Designing a minibinder against a MarR family regulator

The binder covers a mostly helical surface of a MarR family DNA-binding transcriptional regulator from Actinomycetes, where arginines and lysines lie among leucines and valines. It is an 86-residue minibinder that meets this surface with two helices and adjoining loops. All structures and binding outcomes here come from computer prediction rather than measurement.

Target sequence: MSDDAHERSLASRLRLAVVRLNRKLRAQRAGEGVSLTQISALSTLRKCGALTPGQLAAKEGVQPPSMTRVIAALEERGYVERRPHPTDGRQAIVEVSAAGHAYVQETISAREAWLDEKLAELSAEERVTLSRAAEIIDRMAGN

Starting binder sequence: SSSSSSSSSSLSSSFFLLMLLMMQAGWDYLIENAPAKILKKADKAFNRFDALAENEDDEDEDAMRELFSRFMRIVRRVRDSSDDDD

Here is the predicted structure of the unmutated complex.
């Protein structure tokens, strides 16, 4: 079965176009194979600072063995580092590395970068059309 | 693939866009603030909303509204938990 776009209403075509574009934008993440749990753990470490693996597991609502695997994966990618605990040298704390900070920044801007590349593939006339469409969509959304 | 349906829709473009924009804003908040367990639950709800939206089936409107409501309840719970850990 194929789509039959010429028989769809404007409302239907707009709905599909917006859903599809938003799905692509939402999928834009720097790097490959980084899970939602890994992203969430990085965000928590960025906000809270260095934490023990047990503290991070509790904050993320995941079981300690699962968090151990998440930390190992982030460590393998170079996004976190282990350091000795400041007051108990037998424990470790986990903190975001310089590469981990850069990764978070790249993820934040990846959607804009992808969209800029797609816009650059368009003619000037097409970009003007999209600019006008964006203004109309803003008004429809109550802006 | 599924069959096509009549396009007599009660779901206006403005209402659909509002739901999607609110879910996207909620998602941006959740990815920075929700624990992983909750973030995975919200992702599942959002993905199902997207899938229903692509079908153009008027019978899916109630399901989409329910998924939207469920997603936004998750967002509210995360906001409330960050202020008050009861």
């Amino acid at each position: 079965m194929s789509d039959d776009a010429h028989e769809r209403s404007l409302a239907s075509r707009l709905r599909l176009a917006v859903v599809r574009l938003n799905r692509k934008l939402r999928a834009q993440r720097a790097g490959e194979g980084v899970s939602l749990t890994q992203i969430s753990a990085l965000s928590t470490l960025r906000k809270c600072g260095a934490l023990t693996p047990g503290q991070l597991a509790a904050k993320e609502g995941v079981q300690p063995p699962s968090m151990t695997r998440v930390i190992a994966a982030l460590e393998e990618r170079g996004y976190v580092e282990r350091r000795p605990h400041p007051t108990d040298g037998r424990q470790a704390i986990v903190e975001v590395s310089a590469a981990g900070h850069a990764y978070v920044q790249e993820t934040i801007s990846a959607r804009e970068a992808w969209l800029d590349e797609k816009l650059a593939e368009l003619s000037a006339e097409e970009r003007v059309t999209l600019s006008r469409a964006a203004e109309i969509i803003d008004r429809m959304a109550g802006n | 693939s599924s069959s096509s349906s009549s396009s007599s829709s009660s779901l206006s473009s403005s209402f659909f866009l509002l739901m999607l924009l609110m879910m996207q804003a909620g998602w941006d908040y959740l990815i920075e603030n929700a624990p992983a367990k909750i973030l995975k639950k919200a992702d599942k709800a959002f993905n199902r909303f997207d899938a229903l939206a692509e079908n153009e089936d008027d019978e899916d409107e109630d399901a989409m509204r329910e998924l939207f409501s469920r997603f936004m309840r998750i967002v509210r719970r995360v906001r409330d938990s960050s202020d008050d850990d009861d």

Every swap is in the binder. Each mutant is compared with the parent sequence, the best design up to that point, and its swaps are kept only if it becomes the new parent.

The Ser14 to Leu mutant, modelled with the target, seems no different as a binder. Serine in this first-helix position only grazes the target's Met140, while leucine rests against it. However, the binder's Leu17 loses its own contact with Met140, and its Gln24 loses a hydrogen bond to the target's Asn22, so gain and loss may cancel.

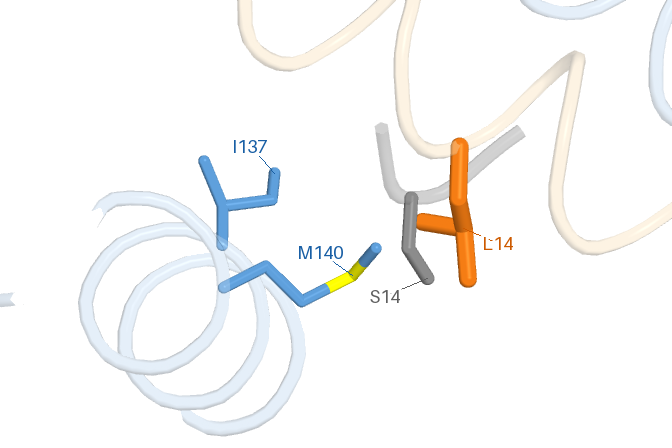
Ser14 to Leu near the target's Ile137 and Met140, with the old binder overlaid on the new pose, the old side chain gray, the new one orange and target residues blue. These views use one predicted model apiece and draw its polar contacts as dashes; the text follows the consensus of the predictions, so the two can differ.

Swapping Trp27 to Gln should make binding much weaker. The tryptophan, on the first helix, lies against the target's Arg26 and Leu36, and a broad ring suits both an arginine's flat face and a leucine. The mutant cannot be placed reliably on the target, plausibly because a small polar amide cannot replace that surface.

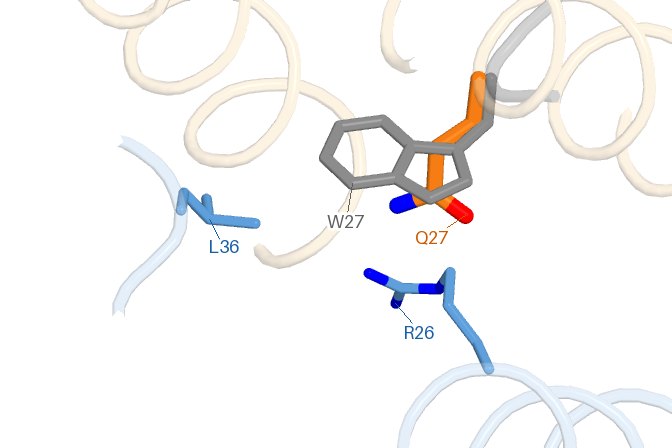
Trp27 to Gln, overlaid on the parent's pose, beside the target's Arg26 and Leu36.

Under Ala36 to His, predicted affinity drops sharply. Ala36 starts the second helix, tucked against the target's Thr37 and Glu60, and its backbone hydrogen bonds to the target's Ser40 and Glu60. The mutant's position is uncertain, but so close an approach probably leaves no room for a ring.

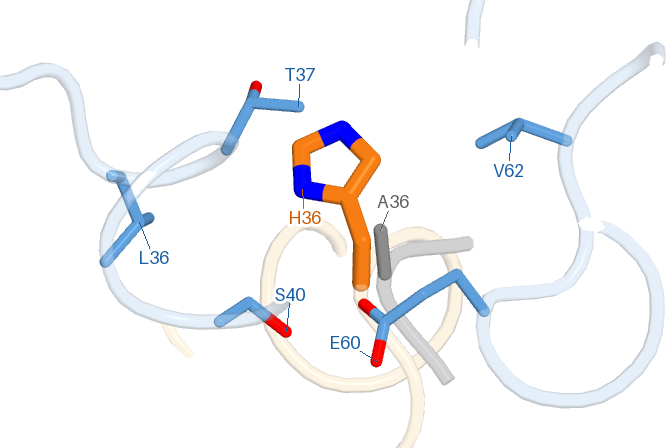
Ala36 to His among the target's Leu36, Thr37, Ser40, Glu60 and Val62.

According to the prediction, Trp27 to Tyr with Glu32 to Leu makes the binder worse at holding the target. Tyrosine gives up tryptophan's contact with the target's Arg26 and only brushes its Arg29, Leu36 and Arg111. Leu32 meets the target's Ile108, whereas the glutamate made a backbone hydrogen bond to the target's Lys47. The binder also loses contacts at Leu17, Gln24 and Glu56. The smaller ring is a likely cause, though this mutant does not separate the swaps.

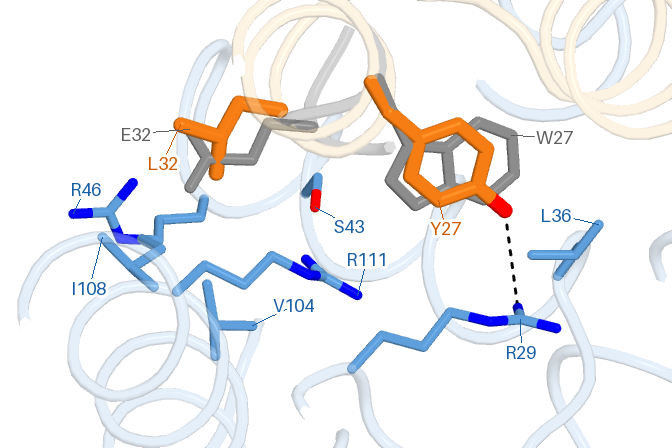
Trp27 to Tyr and Glu32 to Leu, with the old binder overlaid on the new pose, near target residues including Arg29, Leu36, Ile108 and Arg111.

Computed affinity following Phe16 to Met and Ala51 to Asp is essentially unchanged. On the first helix, methionine keeps phenylalanine's contact with the target's Arg15 but not with its Val19. On the second, aspartate forms a salt bridge with the target's Arg23, which alanine hardly reached. The binder's Asp50 also settles against Arg23, while its Leu17 leaves the target's Met140. The new charge pair may just offset the lost nonpolar contact.

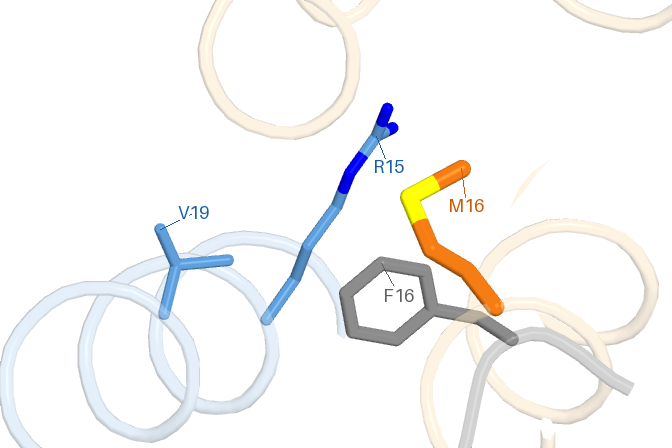
Phe16 to Met beside the target's Arg15 and Val19.

The upshot for Leu11 to Val with Ala36 to Ile is weaker predicted binding. Leu11, in a loop, has no lasting contact with the target, whereas isoleucine brings a branched side chain to the close-fitting site at the target's Thr37 and Glu60. No dependable pose emerges, so crowding at position 36 is only the likelier explanation.

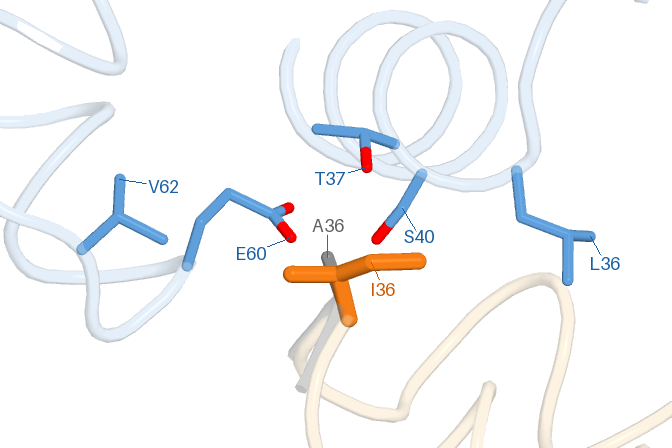
Ala36 to Ile among the target's Leu36, Thr37, Ser40, Glu60 and Val62.

Modelled in the complex, the Glu54 to Leu mutant appears to bind about as well as the parent sequence. This second-helix position trades a salt bridge with the target's Arg23 for nonpolar contact with its Leu16 and Val19. Elsewhere, the binder's Glu32 pairs with the target's Arg46, and the binder's Glu56 separates from the target's Arg8. Position 54 seems to border charged and greasy patches and to suit either.

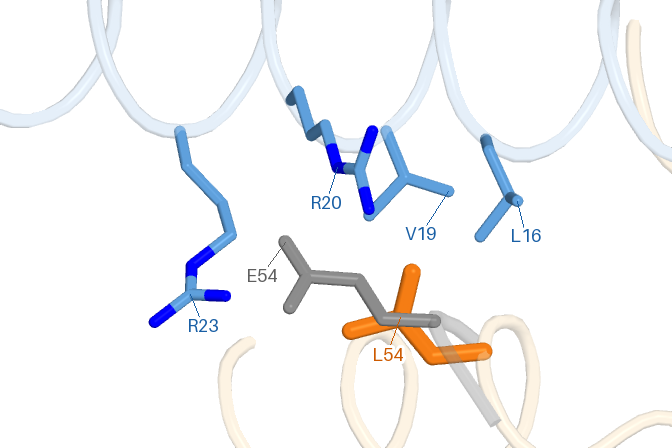
Glu54 to Leu near the target's Leu16, Val19, Arg20 and Arg23.

Combining Trp27 to Leu, Ile31 to Ala and Glu54 to Tyr should weaken binding greatly. The swaps remove the ring lying on the target's Arg26 and Leu36, shorten a side chain just within reach of its Ile39 and Ser43, and remove an acid paired with its Arg23. The mutant has no trustworthy pose. The decline fits the earlier losses of tryptophan, but any of the swaps could contribute.

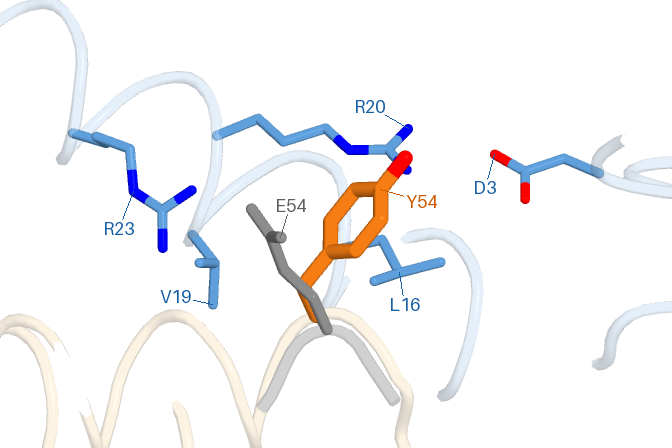
Glu54 to Tyr, overlaid on the parent's pose, near target residues including Leu16, Val19 and Arg23.

With Ala36 to Ser and Asn47 to Asp, expected affinity goes down. Serine adds a hydroxyl to the snug site by the target's Thr37 and Glu60, and aspartate replaces a second-helix amide that hydrogen bonds to the target's Arg26. An acid looks reasonable beside arginine, so position 36 may reject even a small polar addition. That remains a guess, since the swaps come together and the pose is unresolved.

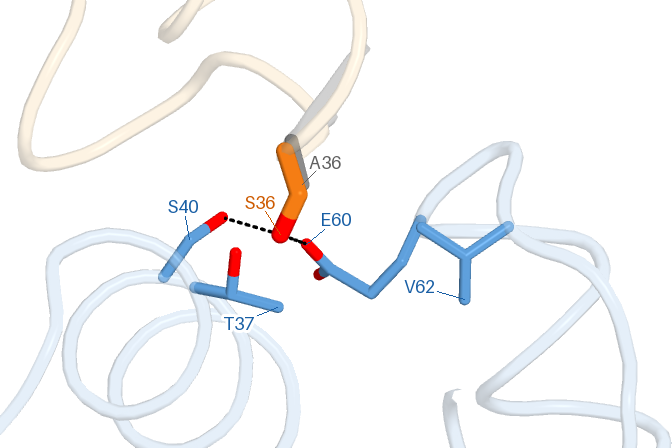
Ala36 to Ser among the target's Thr37, Ser40, Glu60 and Val62.

The prediction has Asn47 to Met, Leu52 to Gln and Glu56 to Trp leaving the binder no better or worse at holding the target. Methionine forfeits the hydrogen bond to the target's Arg26, and position 52 stays clear of the target. In the loop after the second helix, Trp56 leans on the target's Arg15, replacing glutamate's contacts with its Arg8 and Leu16. The binder's Glu32 gains a salt bridge to the target's Arg46. The lost contacts appear to be replaceable.

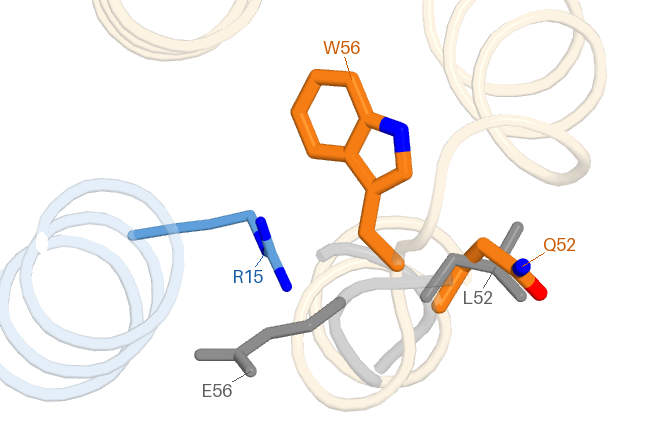
Glu56 to Trp and Leu52 to Gln, with the old binder overlaid on the new pose and the target's Arg15 drawn.

Predicted affinity after Lys40 to Leu and Phe46 to Tyr turns out higher. Both sit on the second helix. Leu40 exchanges lysine's hydrogen bond to the target's Thr37 for contact with its Leu36, and removes a positive charge facing a basic surface. Tyr46 keeps a ring on the target's Arg26 and adds a hydrogen bond to its Asn22. The binder's Ile31 also meets the target's Arg29, although the bridge from the binder's Glu56 to the target's Arg8 goes. Either swap could account for the gain, and both enter the parent sequence.

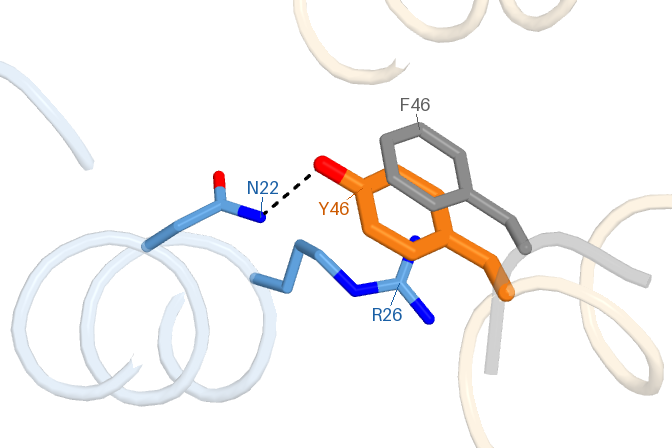
Phe46 to Tyr beside the target's Asn22 and Arg26.

For Asp43 to Glu, the modelled result is poorer binding. Both acids touch the target's Leu36 from the second helix, but only aspartate forms the salt bridge with its Arg26. The charge is the same, so the extra methylene probably carries the carboxylate out of position.

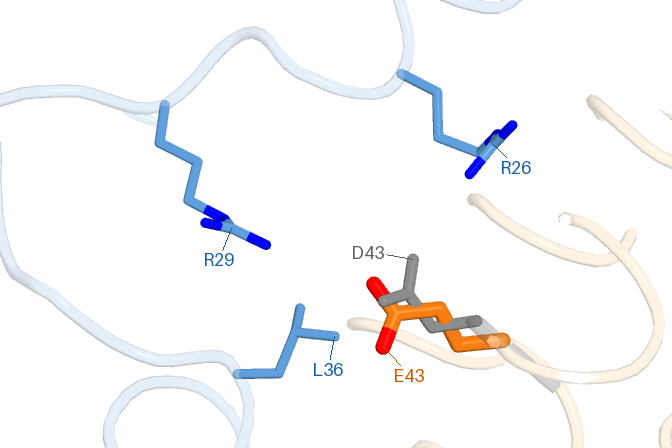
Asp43 to Glu near the target's Arg26, Arg29 and Leu36.

The Ala53 to Lys mutant, modelled on the target, seems a weaker binder. Alanine, late in the second helix, skims the target's Arg15, Leu16 and Val19, and lysine lies against Val19. That contact does not explain the decline, though a positive charge near Arg15 may be unwelcome.

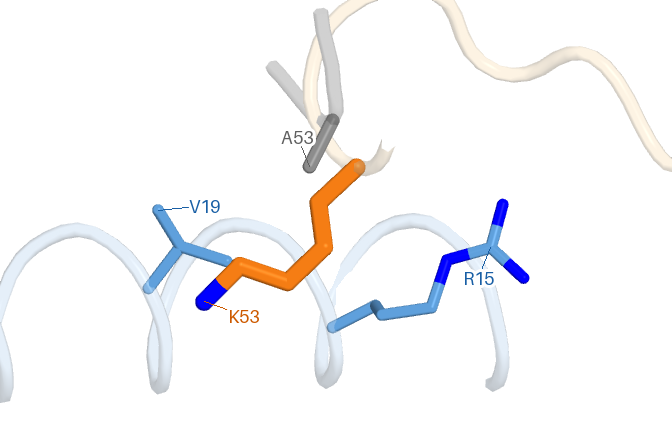
Ala53 to Lys beside the target's Arg15 and Val19.

Introducing Gln24 to Leu should make binding tighter. Glutamine on the first helix hydrogen bonds to the target's Asn22, whereas leucine nestles against its Leu25, Arg26 and Arg111. Arginine has a hydrocarbon stem, so this site is probably greasier than its charges suggest. Asn22 gains a backbone hydrogen bond with the binder's Leu20, while the binder's Asp50 slips off the target's Val19. Leu24 joins the parent sequence.

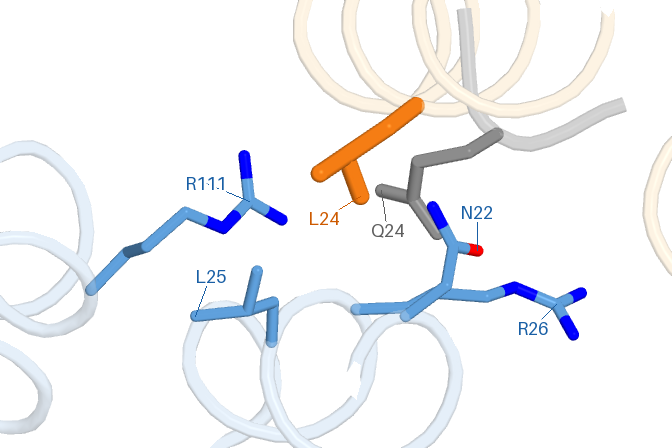
Gln24 to Leu among the target's Asn22, Leu25, Arg26 and Arg111.

Under Ser13 to Leu, Asp50 to Leu and Glu59 to Pro, computed affinity goes up. Positions 13 and 59 previously made no consistent contact. Now Leu13 reaches the target's Leu14 and Met140, and Pro59, in a loop, rests on its Arg15. Leu50 replaces a salt bridge to the target's Arg23 with close contact against Val19 and that same arginine, and the binder's Glu56 touches the target's Leu16. Wider nonpolar coverage plausibly explains the gain, though no swap can be credited alone. All three are carried forward.

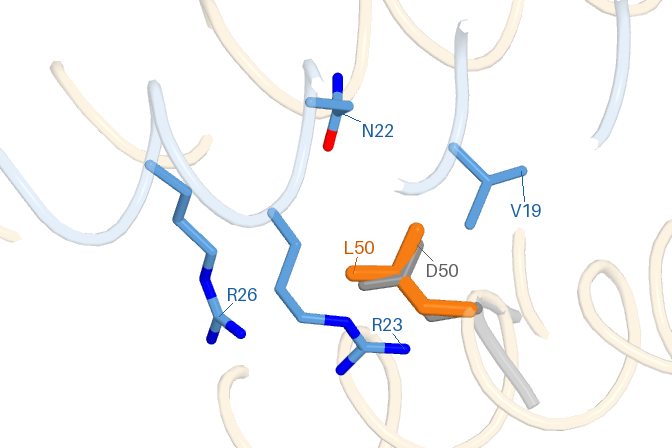
Asp50 to Leu near the target's Val19, Asn22, Arg23 and Arg26.

By the prediction, Trp27 to Tyr, Asn47 to Asp and Leu52 to Ala together loosen the binder's hold. Tyrosine stays on the target's Arg26 but no longer covers its Leu36, and the binder's Leu20 loses its hydrogen bond to the target's Asn22. Asp47 turns a hydrogen bond with Arg26 into salt bridges with the target's Arg23 and Arg26, while position 52 remains out of contact. The added charge pairing apparently cannot make up for the losses.

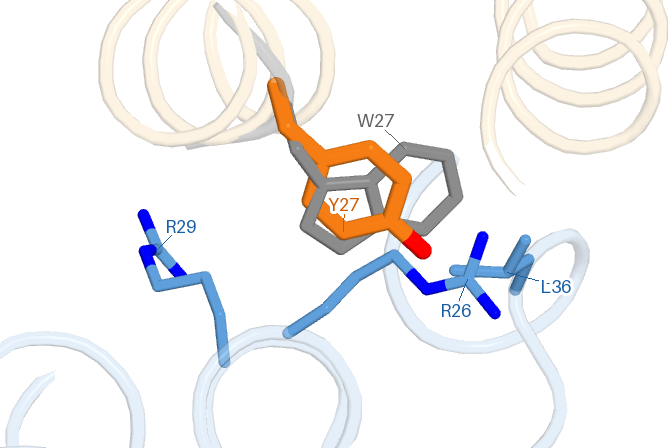
Trp27 to Tyr near the target's Arg26, Arg29 and Leu36.

Predicted affinity following Trp27 to Tyr alone is far lower. Tyrosine hydrogen bonds to the target's Arg26 but again leaves its Leu36. The binder's Leu24 comes away from the target's Arg26 and Arg111, and the hydrogen bond from the binder's Leu20 disappears. New contacts with the target's Ala11 and Ile137 evidently do not compensate. Tryptophan thus seems to support its neighbours' fit too, and the other swaps in the previous mutant may have cushioned its loss.

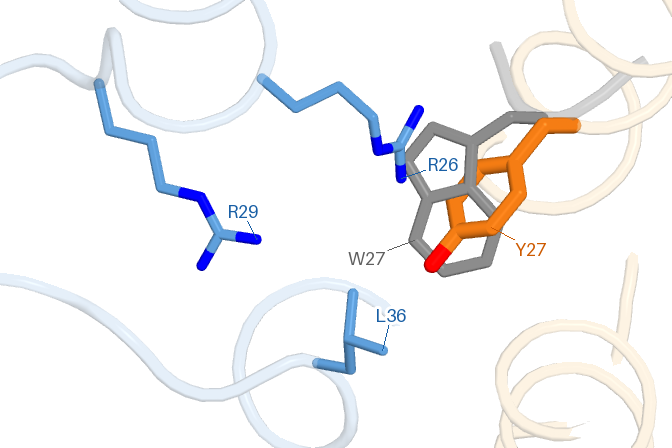
The single Trp27 to Tyr swap beside the target's Arg26, Arg29 and Leu36.

With Leu17 to Ile, the modelled binding comes out about the same. Leucine on the first helix sits against the target's Val18, which isoleucine scarcely reaches, and the binder's Glu32 loses a salt bridge to the target's Arg46. Neither loss registers much, suggesting some tolerance here. The parent sequence stands.

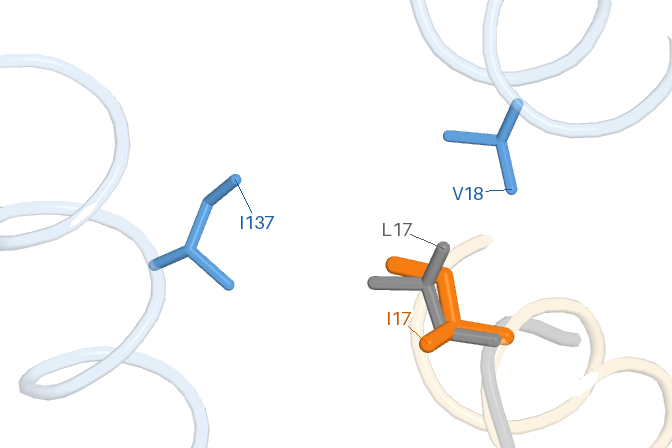
Leu17 to Ile near the target's Val18 and Ile137.

The best design overall carries Ser13 to Leu, Gln24 to Leu, Lys40 to Leu, Phe46 to Tyr, Asp50 to Leu and Glu59 to Pro. It is predicted to bind far better than the starting binder, and its interface is modelled with confidence.

Final binder sequence: SSSSSSSSSSLSLSFFLLMLLMMLAGWDYLIENAPAKILLKADKAYNRFLALAENEDDPDEDAMRELFSRFMRIVRRVRDSSDDDD

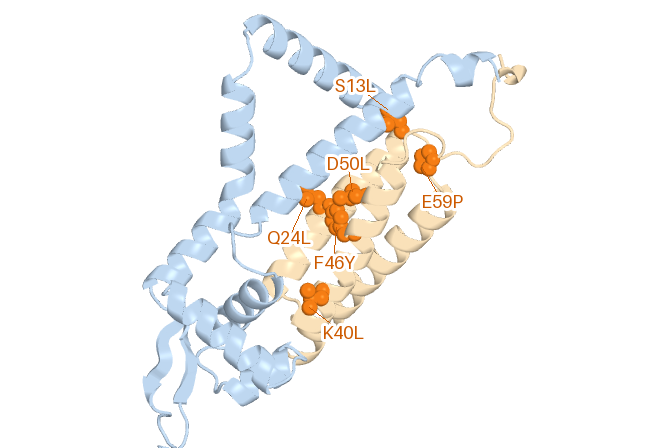
The final complex, with the target pale blue, the binder pale orange and side chains that differ from the start as orange spheres.

The predictions favor a binder built around the target's Arg26 and Leu36, with tryptophan at position 27 spanning both, aspartate at 43 pairing with the arginine, and leucine at 24 reaching the target's Leu25 and the nearby arginines. They also favor alanine at 36, whose small size probably lets the backbone bond to the target's Ser40 and Glu60.

Around that core, the favored design has leucines at 13, 40 and 50 and proline at 59 for nonpolar contact, and a tyrosine at 46 that bonds to the target's Asn22, though these are supported only in groups. Its acids at 28, 32 and 54 pair with target arginines. Positions 14, 17 and 54 look more forgiving. The predictions advise against a smaller side chain at 27, a bulkier or polar one at 36, a longer acid at 43 and lysine at 53.